Design review: a nanobody against the S4 domain of Mesoplasma florum tyrosine--tRNA ligase

The starting design was a 125-residue nanobody (VHH) that sat with its CDR3 along a strand of the target, the S4 RNA-binding domain of Mesoplasma florum tyrosine--tRNA ligase. The structures and binding effects described here, however plausible, were computed and not measured.

Target sequence: TSAIDAIVNVNAASSKREAREFINAKAISFNDVAVQDENMLLSEIKTIKNNKIIVKKGKKKYYLLEIK

Starting design: EVQLLESGGGLVQPGGSLRLSCAASGFTSDDYRESWVRQAPGKGPEWVSGISVADGATYYARSVKGRFTISRDNSKNTLYLQMNSLRAEDTAVYYCARGRARTVALQDLNYYDYRGQGTLVTVSS

Here is the predicted structure of the unmutated complex.
């Protein structure tokens, strides 16, 4: 699962294009780590705890992604 | 059916502390997530902190990390938020909310199964 797919899945973006724009604008972090590469896979995230990722969009929007 | 009741809000000076409580009553399951969500007048809701009841893991918004501590007393079925080093921007109605784990926007109270009616925190000189 890619970072783009995850961002759309939690409704932080309405499309893959919008998700890519947010990543390119450096507006996205997963578990407080900025997402730099639109092709990043969730399997590359070393800070996953309890199969949960806290997705931050911009300054104040938070989303929960639960894996599995 | 679960009912949630927040308490502990009030007027406090900047730099001060408050502890909020959220007492739950009614039937309860061990697989819920609980959150504090706040809403300042005229503003959209903002997720503050969350705890996973099953494993006790805690999570914080960047704006409160290091100042606020979420905790739970399972014997009293009560959620707490210890708020230290309060600032004017922390002024808001604070809601506790409970729901099953799923992929959701954490600040959206409509995605939770239950929420309280809120307790007002005012941080002002």

Numbering is sequential along each chain and follows no antibody scheme. In CDR3, V104 and L106 made backbone hydrogen bonds with target L64 and Y62, respectively, and the L106 side chain lay against target Y62, Y63 and L64. Binder T103 rested on target V10 and L65, and binder Q107 on target K61. Outside that loop, binder R33 met target L64, binder Y59 met target I54, and the framework reached target D32, K60 and Y62.

1. Engineered into the starting design, the Y59F, T103N and L106F mutations were predicted to loosen binding greatly. The variant could not be placed reliably, so its contacts were unknown. It removed a hydroxyl near target I54, put an amide beside target V10 and L65, and enlarged a leucine central to the interface. Any of these could have been responsible, and the starting design remained the running best.

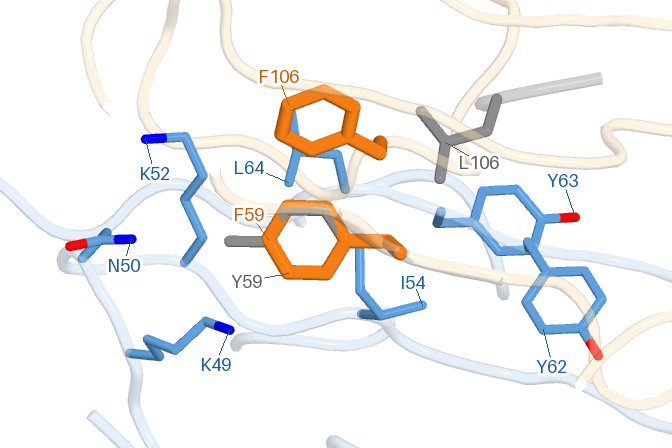
L106F and Y59F laid onto the earlier pose, with old side chains in gray, new ones in orange, and target residues, including I54, Y62, Y63 and L64, in blue. These views use one predicted model apiece and draw its polar contacts as dashes; the text goes by what most predictions agree on, which may be fewer bonds.

2. With R102Y, the binder's predicted hold on the target loosened. This CDR3 arginine had only grazed target L64 and E66, and the variant gave no dependable pose. Losing a positive charge near that glutamate may have mattered.

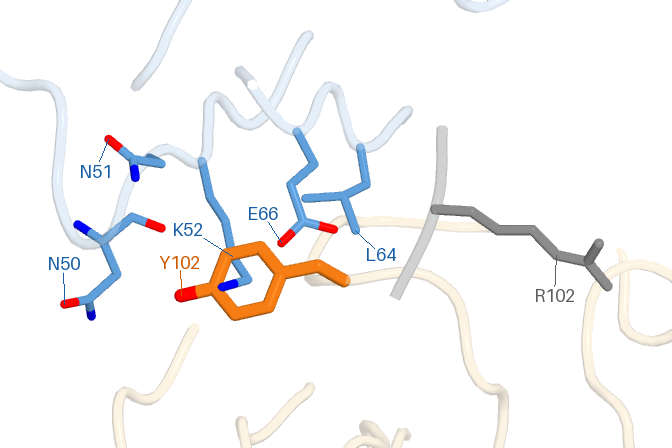
R102Y overlaid on the earlier pose, near target K52, L64 and E66.

3. In predicted binding, the D55Y variant was impaired. The aspartate, in CDR2, had made only glancing contact with target N50, and the tyrosine could not be placed with confidence. So faint a contact did not explain the loss.

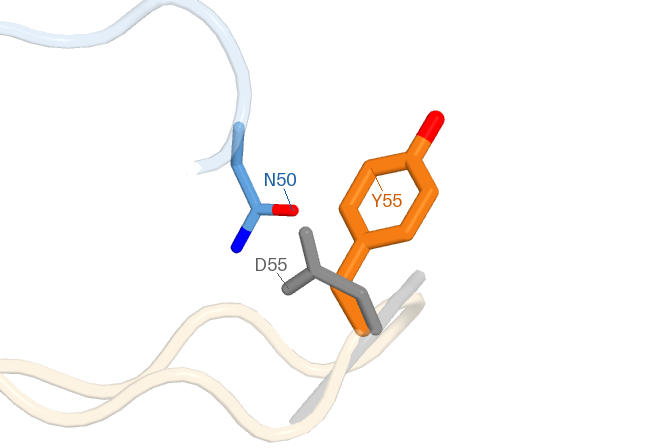
D55Y beside target N50.

4. The computed outcome of V104G for engagement of the target was an improvement, and the variant became the running best. Glycine kept the backbone hydrogen bond with target L64, while neighbouring binder T103 gained one to the backbone of target E66. Glycine's flexibility may have let CDR3 settle more comfortably along the strand.

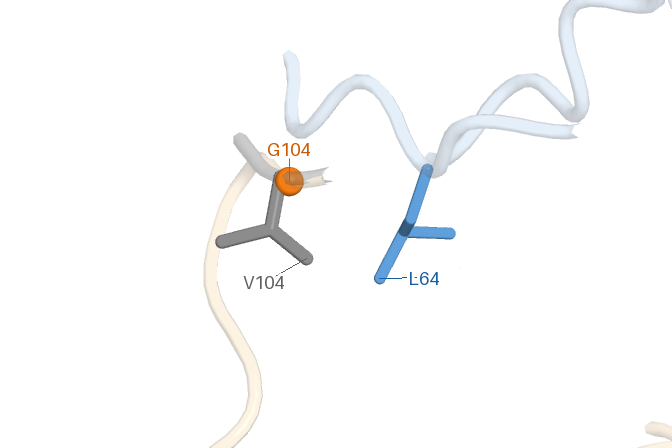
V104G beside target L64.

5. The modelled interaction between the target and the S52F, A54D and Q107F variant benefited, and all three mutations were carried forward. In CDR2, where neither old residue had a lasting contact, F52 lay against target K52 and L64, and D54 formed a salt bridge with target K52, though close to the like-charged target E66. Binder F107 gave up glutamine's hydrogen bond to the target Y62 backbone but spread across K61, Y62 and Y63. Binder D55 also paired with target K52, while target E66 gained bonds to binder R33 and R102 and lost its bond to T103. Broader packing and charge pairing probably helped, but no mutation could be credited alone.

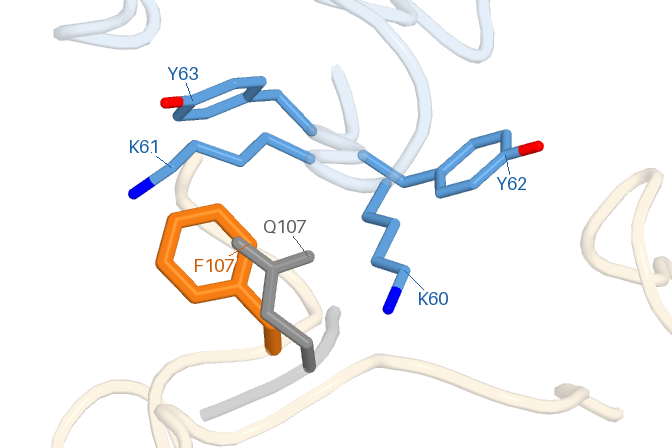
Q107F with target K60, K61, Y62 and Y63.

6. Grafting R33F onto the running best improved its predicted grip, and the mutation was kept. The CDR1 arginine had formed a salt bridge with target E66, whereas phenylalanine made no consistent contact. Meanwhile binder F52, D54 and D55 all engaged target K49, with F52 leaving target L64 and D54 leaving target K52 and E66. The gain was therefore probably indirect, perhaps through relief of the repulsion between binder D54 and target E66.

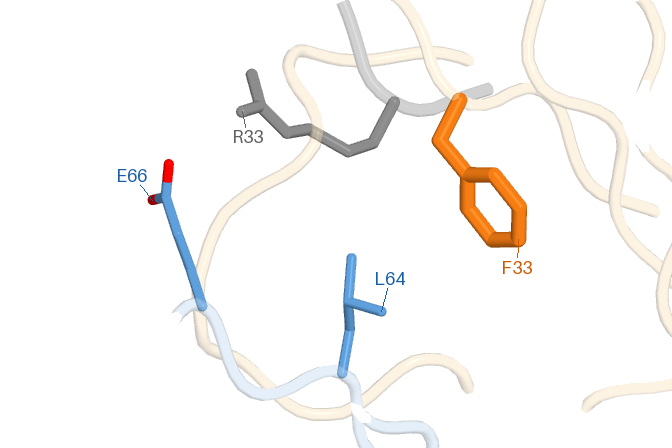
R33F with target L64 and E66.

7. Engineered into the running best, the R102K mutation roughly preserved predicted binding and was not adopted. Lysine, like arginine, only brushed target L64 and E66. Set beside R102Y, this suggested that a flexible, positive side chain suited the position.

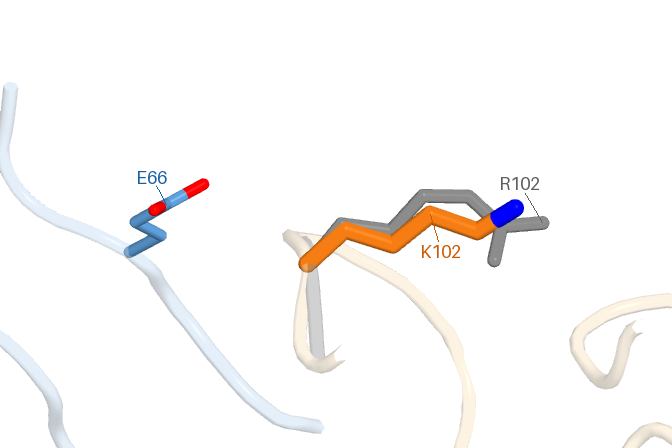
R102K near target E66.

8. With F107N, the binder's modelled hold loosened. Packing across target K61, Y62 and Y63 gave way to a hydrogen bond with the backbone of target K60, and CDR2 lost target K49 while picking up other contacts. A small amide was apparently a poor substitute for a ring on this largely aromatic surface.

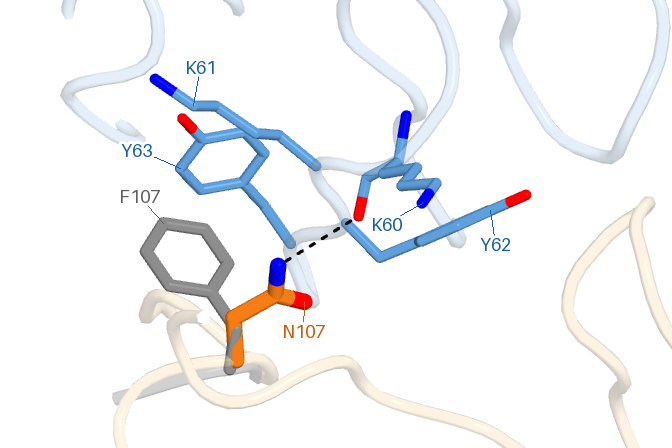
F107N with target K60, K61, Y62 and Y63.

9. As to predicted binding, the A101V variant was essentially unchanged, and the running best kept alanine. Both side chains rested on target K52 from CDR3, and binder F52 regained target L64. There seemed to be room for the extra bulk, but little reward for it.

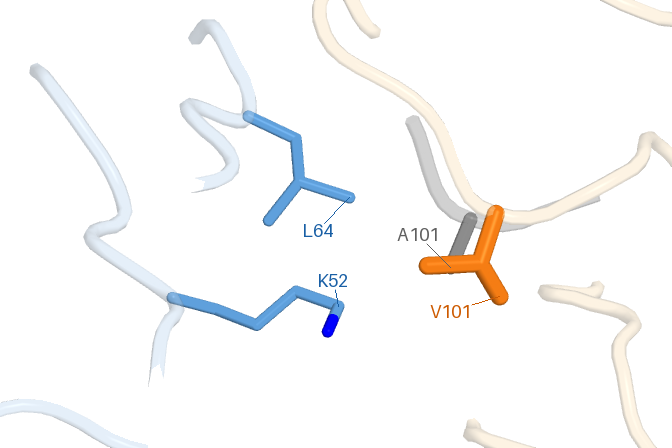
A101V with target K52 and L64.

10. The computed outcome of Y111H was a large loss of engagement. This CDR3 tyrosine had only skimmed target L64, and histidine held no stable contact, so direct contacts did not explain the result. Binder F52 and D54 lost target K49, and binder Y59 lost target I48, although new contacts formed with target I54 and N50. The tyrosine may have supported the shape of the binding loops.

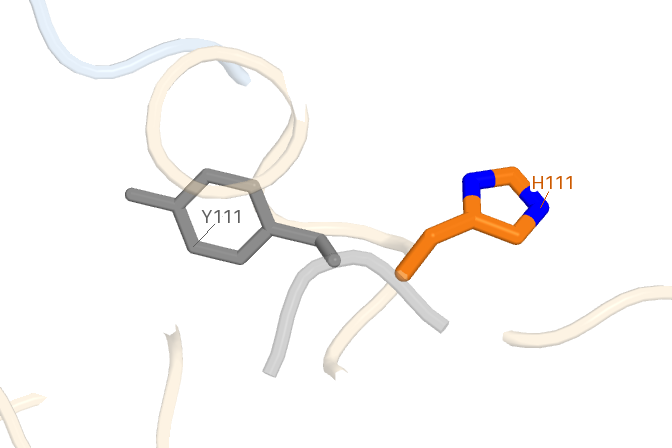
Y111H, with the old binder laid onto the new pose and no target residue close enough to draw.

11. The predicted interaction between the target and the F52R, L106N and Y111F variant suffered badly. No trustworthy pose emerged. Arginine brought positive charge to a position that had lain against target K49 and K52, and asparagine made polar a side chain that had covered target Y62, Y63 and L64. Both were plausible causes, but neither could be separated from the lost hydroxyl of binder Y111.

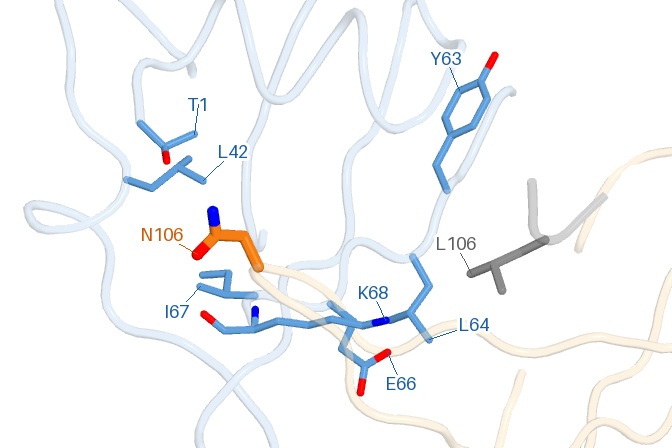
L106N overlaid on the earlier pose, with target residues including Y63, L64 and E66.

12. Grafting D54E onto the running best left its predicted grip about the same, and aspartate was retained. Either acid formed the salt bridge with target K49, suggesting that charge mattered more than length opposite a flexible lysine.

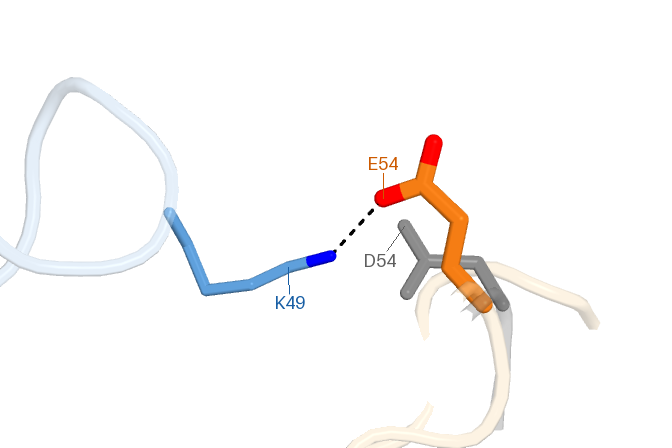
D54E beside target K49.

13. Built into the running best, the T103A, L106G and F107H mutations sharply loosened predicted binding. The model found no convincing placement. The original side chains had together covered target V10 and the stretch from K61 to L65. Shortening two and making the third more polar probably stripped away much of that packing, though their separate shares were unknown.

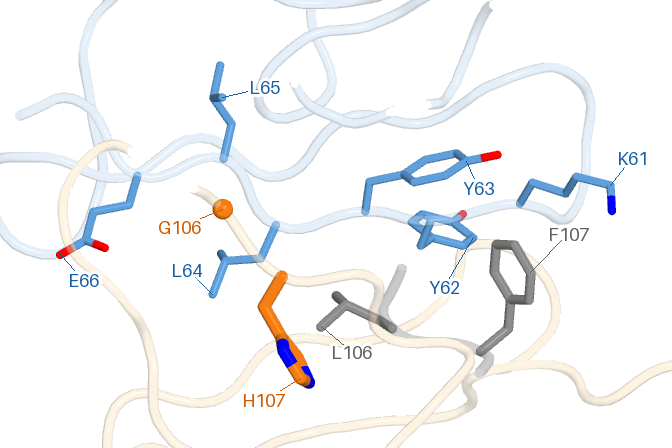
F107H and L106G laid onto the earlier pose, along target K61 to E66.

14. With G104V, the binder's computed hold loosened. The backbone hydrogen bond with target L64 survived the return to valine, but binder F107 no longer lay against target Y62. This agreed with variant 4 and again suggested that a branched side chain here hindered the fit of nearby residues.

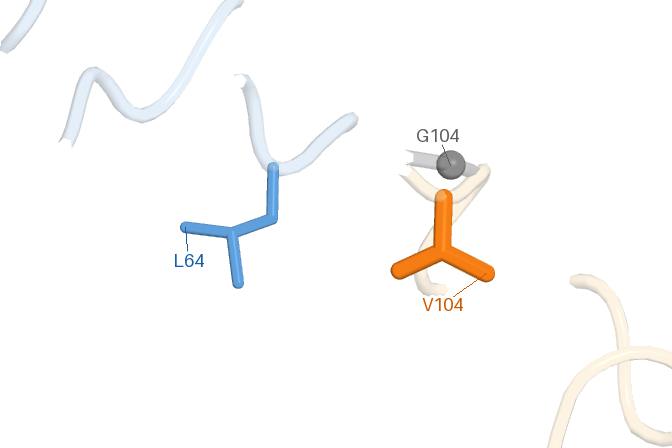
G104V beside target L64.

15. In modelled binding, the D55N, F107P and Y111N variant was severely impaired. Binder N55 traded the salt bridge with target K49 for a hydrogen bond to target N50, binder P107 scarcely reached target Y62, and binder N111 made no lasting contact. The rest of CDR2 also let go of target K49, and framework E46 lost target K60. Positions 107 and 111 had each been sensitive alone, so the damage may have been shared.

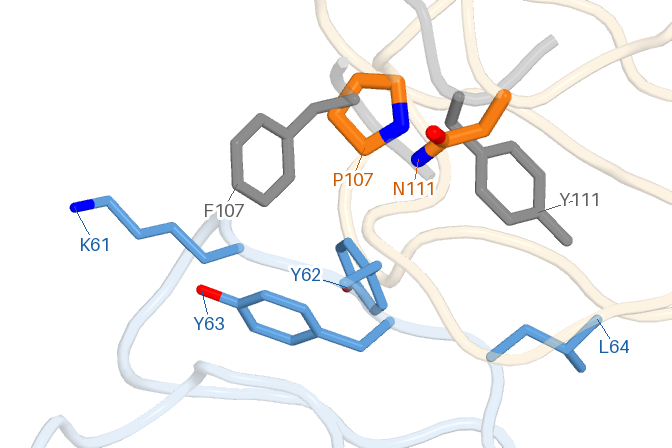
F107P and Y111N with target K61, Y62, Y63 and L64.

16. The predicted outcome of T103I for engagement of the target was a large loss. Isoleucine still met target V10 and L65 and added N9, but lacked the hydrogen bond to the target E66 backbone. Binder F52 and A101 also came away from target K52. Extra nonpolar contact apparently could not replace threonine's hydroxyl and compact size.

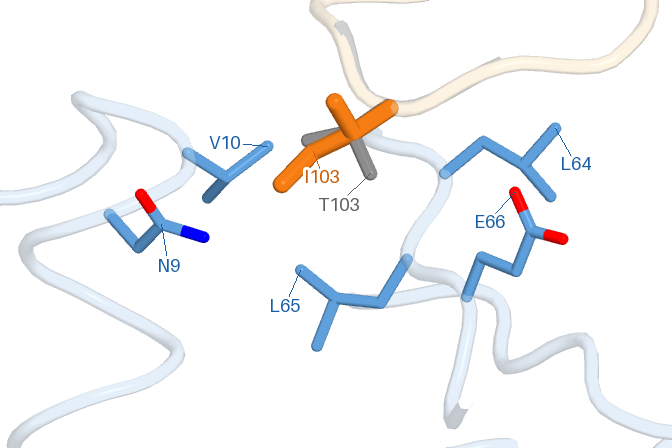
T103I with target N9, V10, L64, L65 and E66.

The best design overall was variant 6, which carried R33F, S52F, A54D, V104G and Q107F. It was predicted to bind far better than the starting design, and its interface was modelled with confidence.

Final design: EVQLLESGGGLVQPGGSLRLSCAASGFTSDDYFESWVRQAPGKGPEWVSGIFVDDGATYYARSVKGRFTISRDNSKNTLYLQMNSLRAEDTAVYYCARGRARTGALFDLNYYDYRGQGTLVTVSS

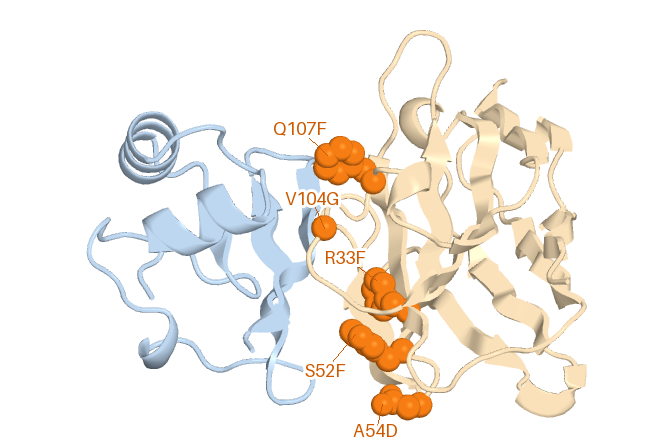
The whole final complex, with the target in pale blue, the binder in pale orange and the side chains that differ from the start as orange spheres.

Taken together, the predictions favored a CDR3 that paired its backbone with target Y62 and L64 and covered the surrounding strand. That meant threonine at binder position 103 for packing and a hydrogen bond, glycine over valine at 104, and phenylalanine at 107. Binder L106 sat at the centre of this patch, though it was never mutated alone. In CDR2, they favored F52 against target K49 and K52, with acids at binder positions 54 and 55 facing target K49. Binder Y59 and framework E46, W47, A61 and R62 completed the interface. Phenylalanine was preferred over arginine at binder position 33, and tyrosine over histidine at 111, despite little direct contact.

The conservative mutations A101V, R102K and D54E made little predicted difference. The single mutations to avoid were T103I and Y111H above all, followed by D55Y, R102Y, G104V and F107N. Every combination that replaced L106 also fared far worse, so the predictions favored leaving that leucine in place.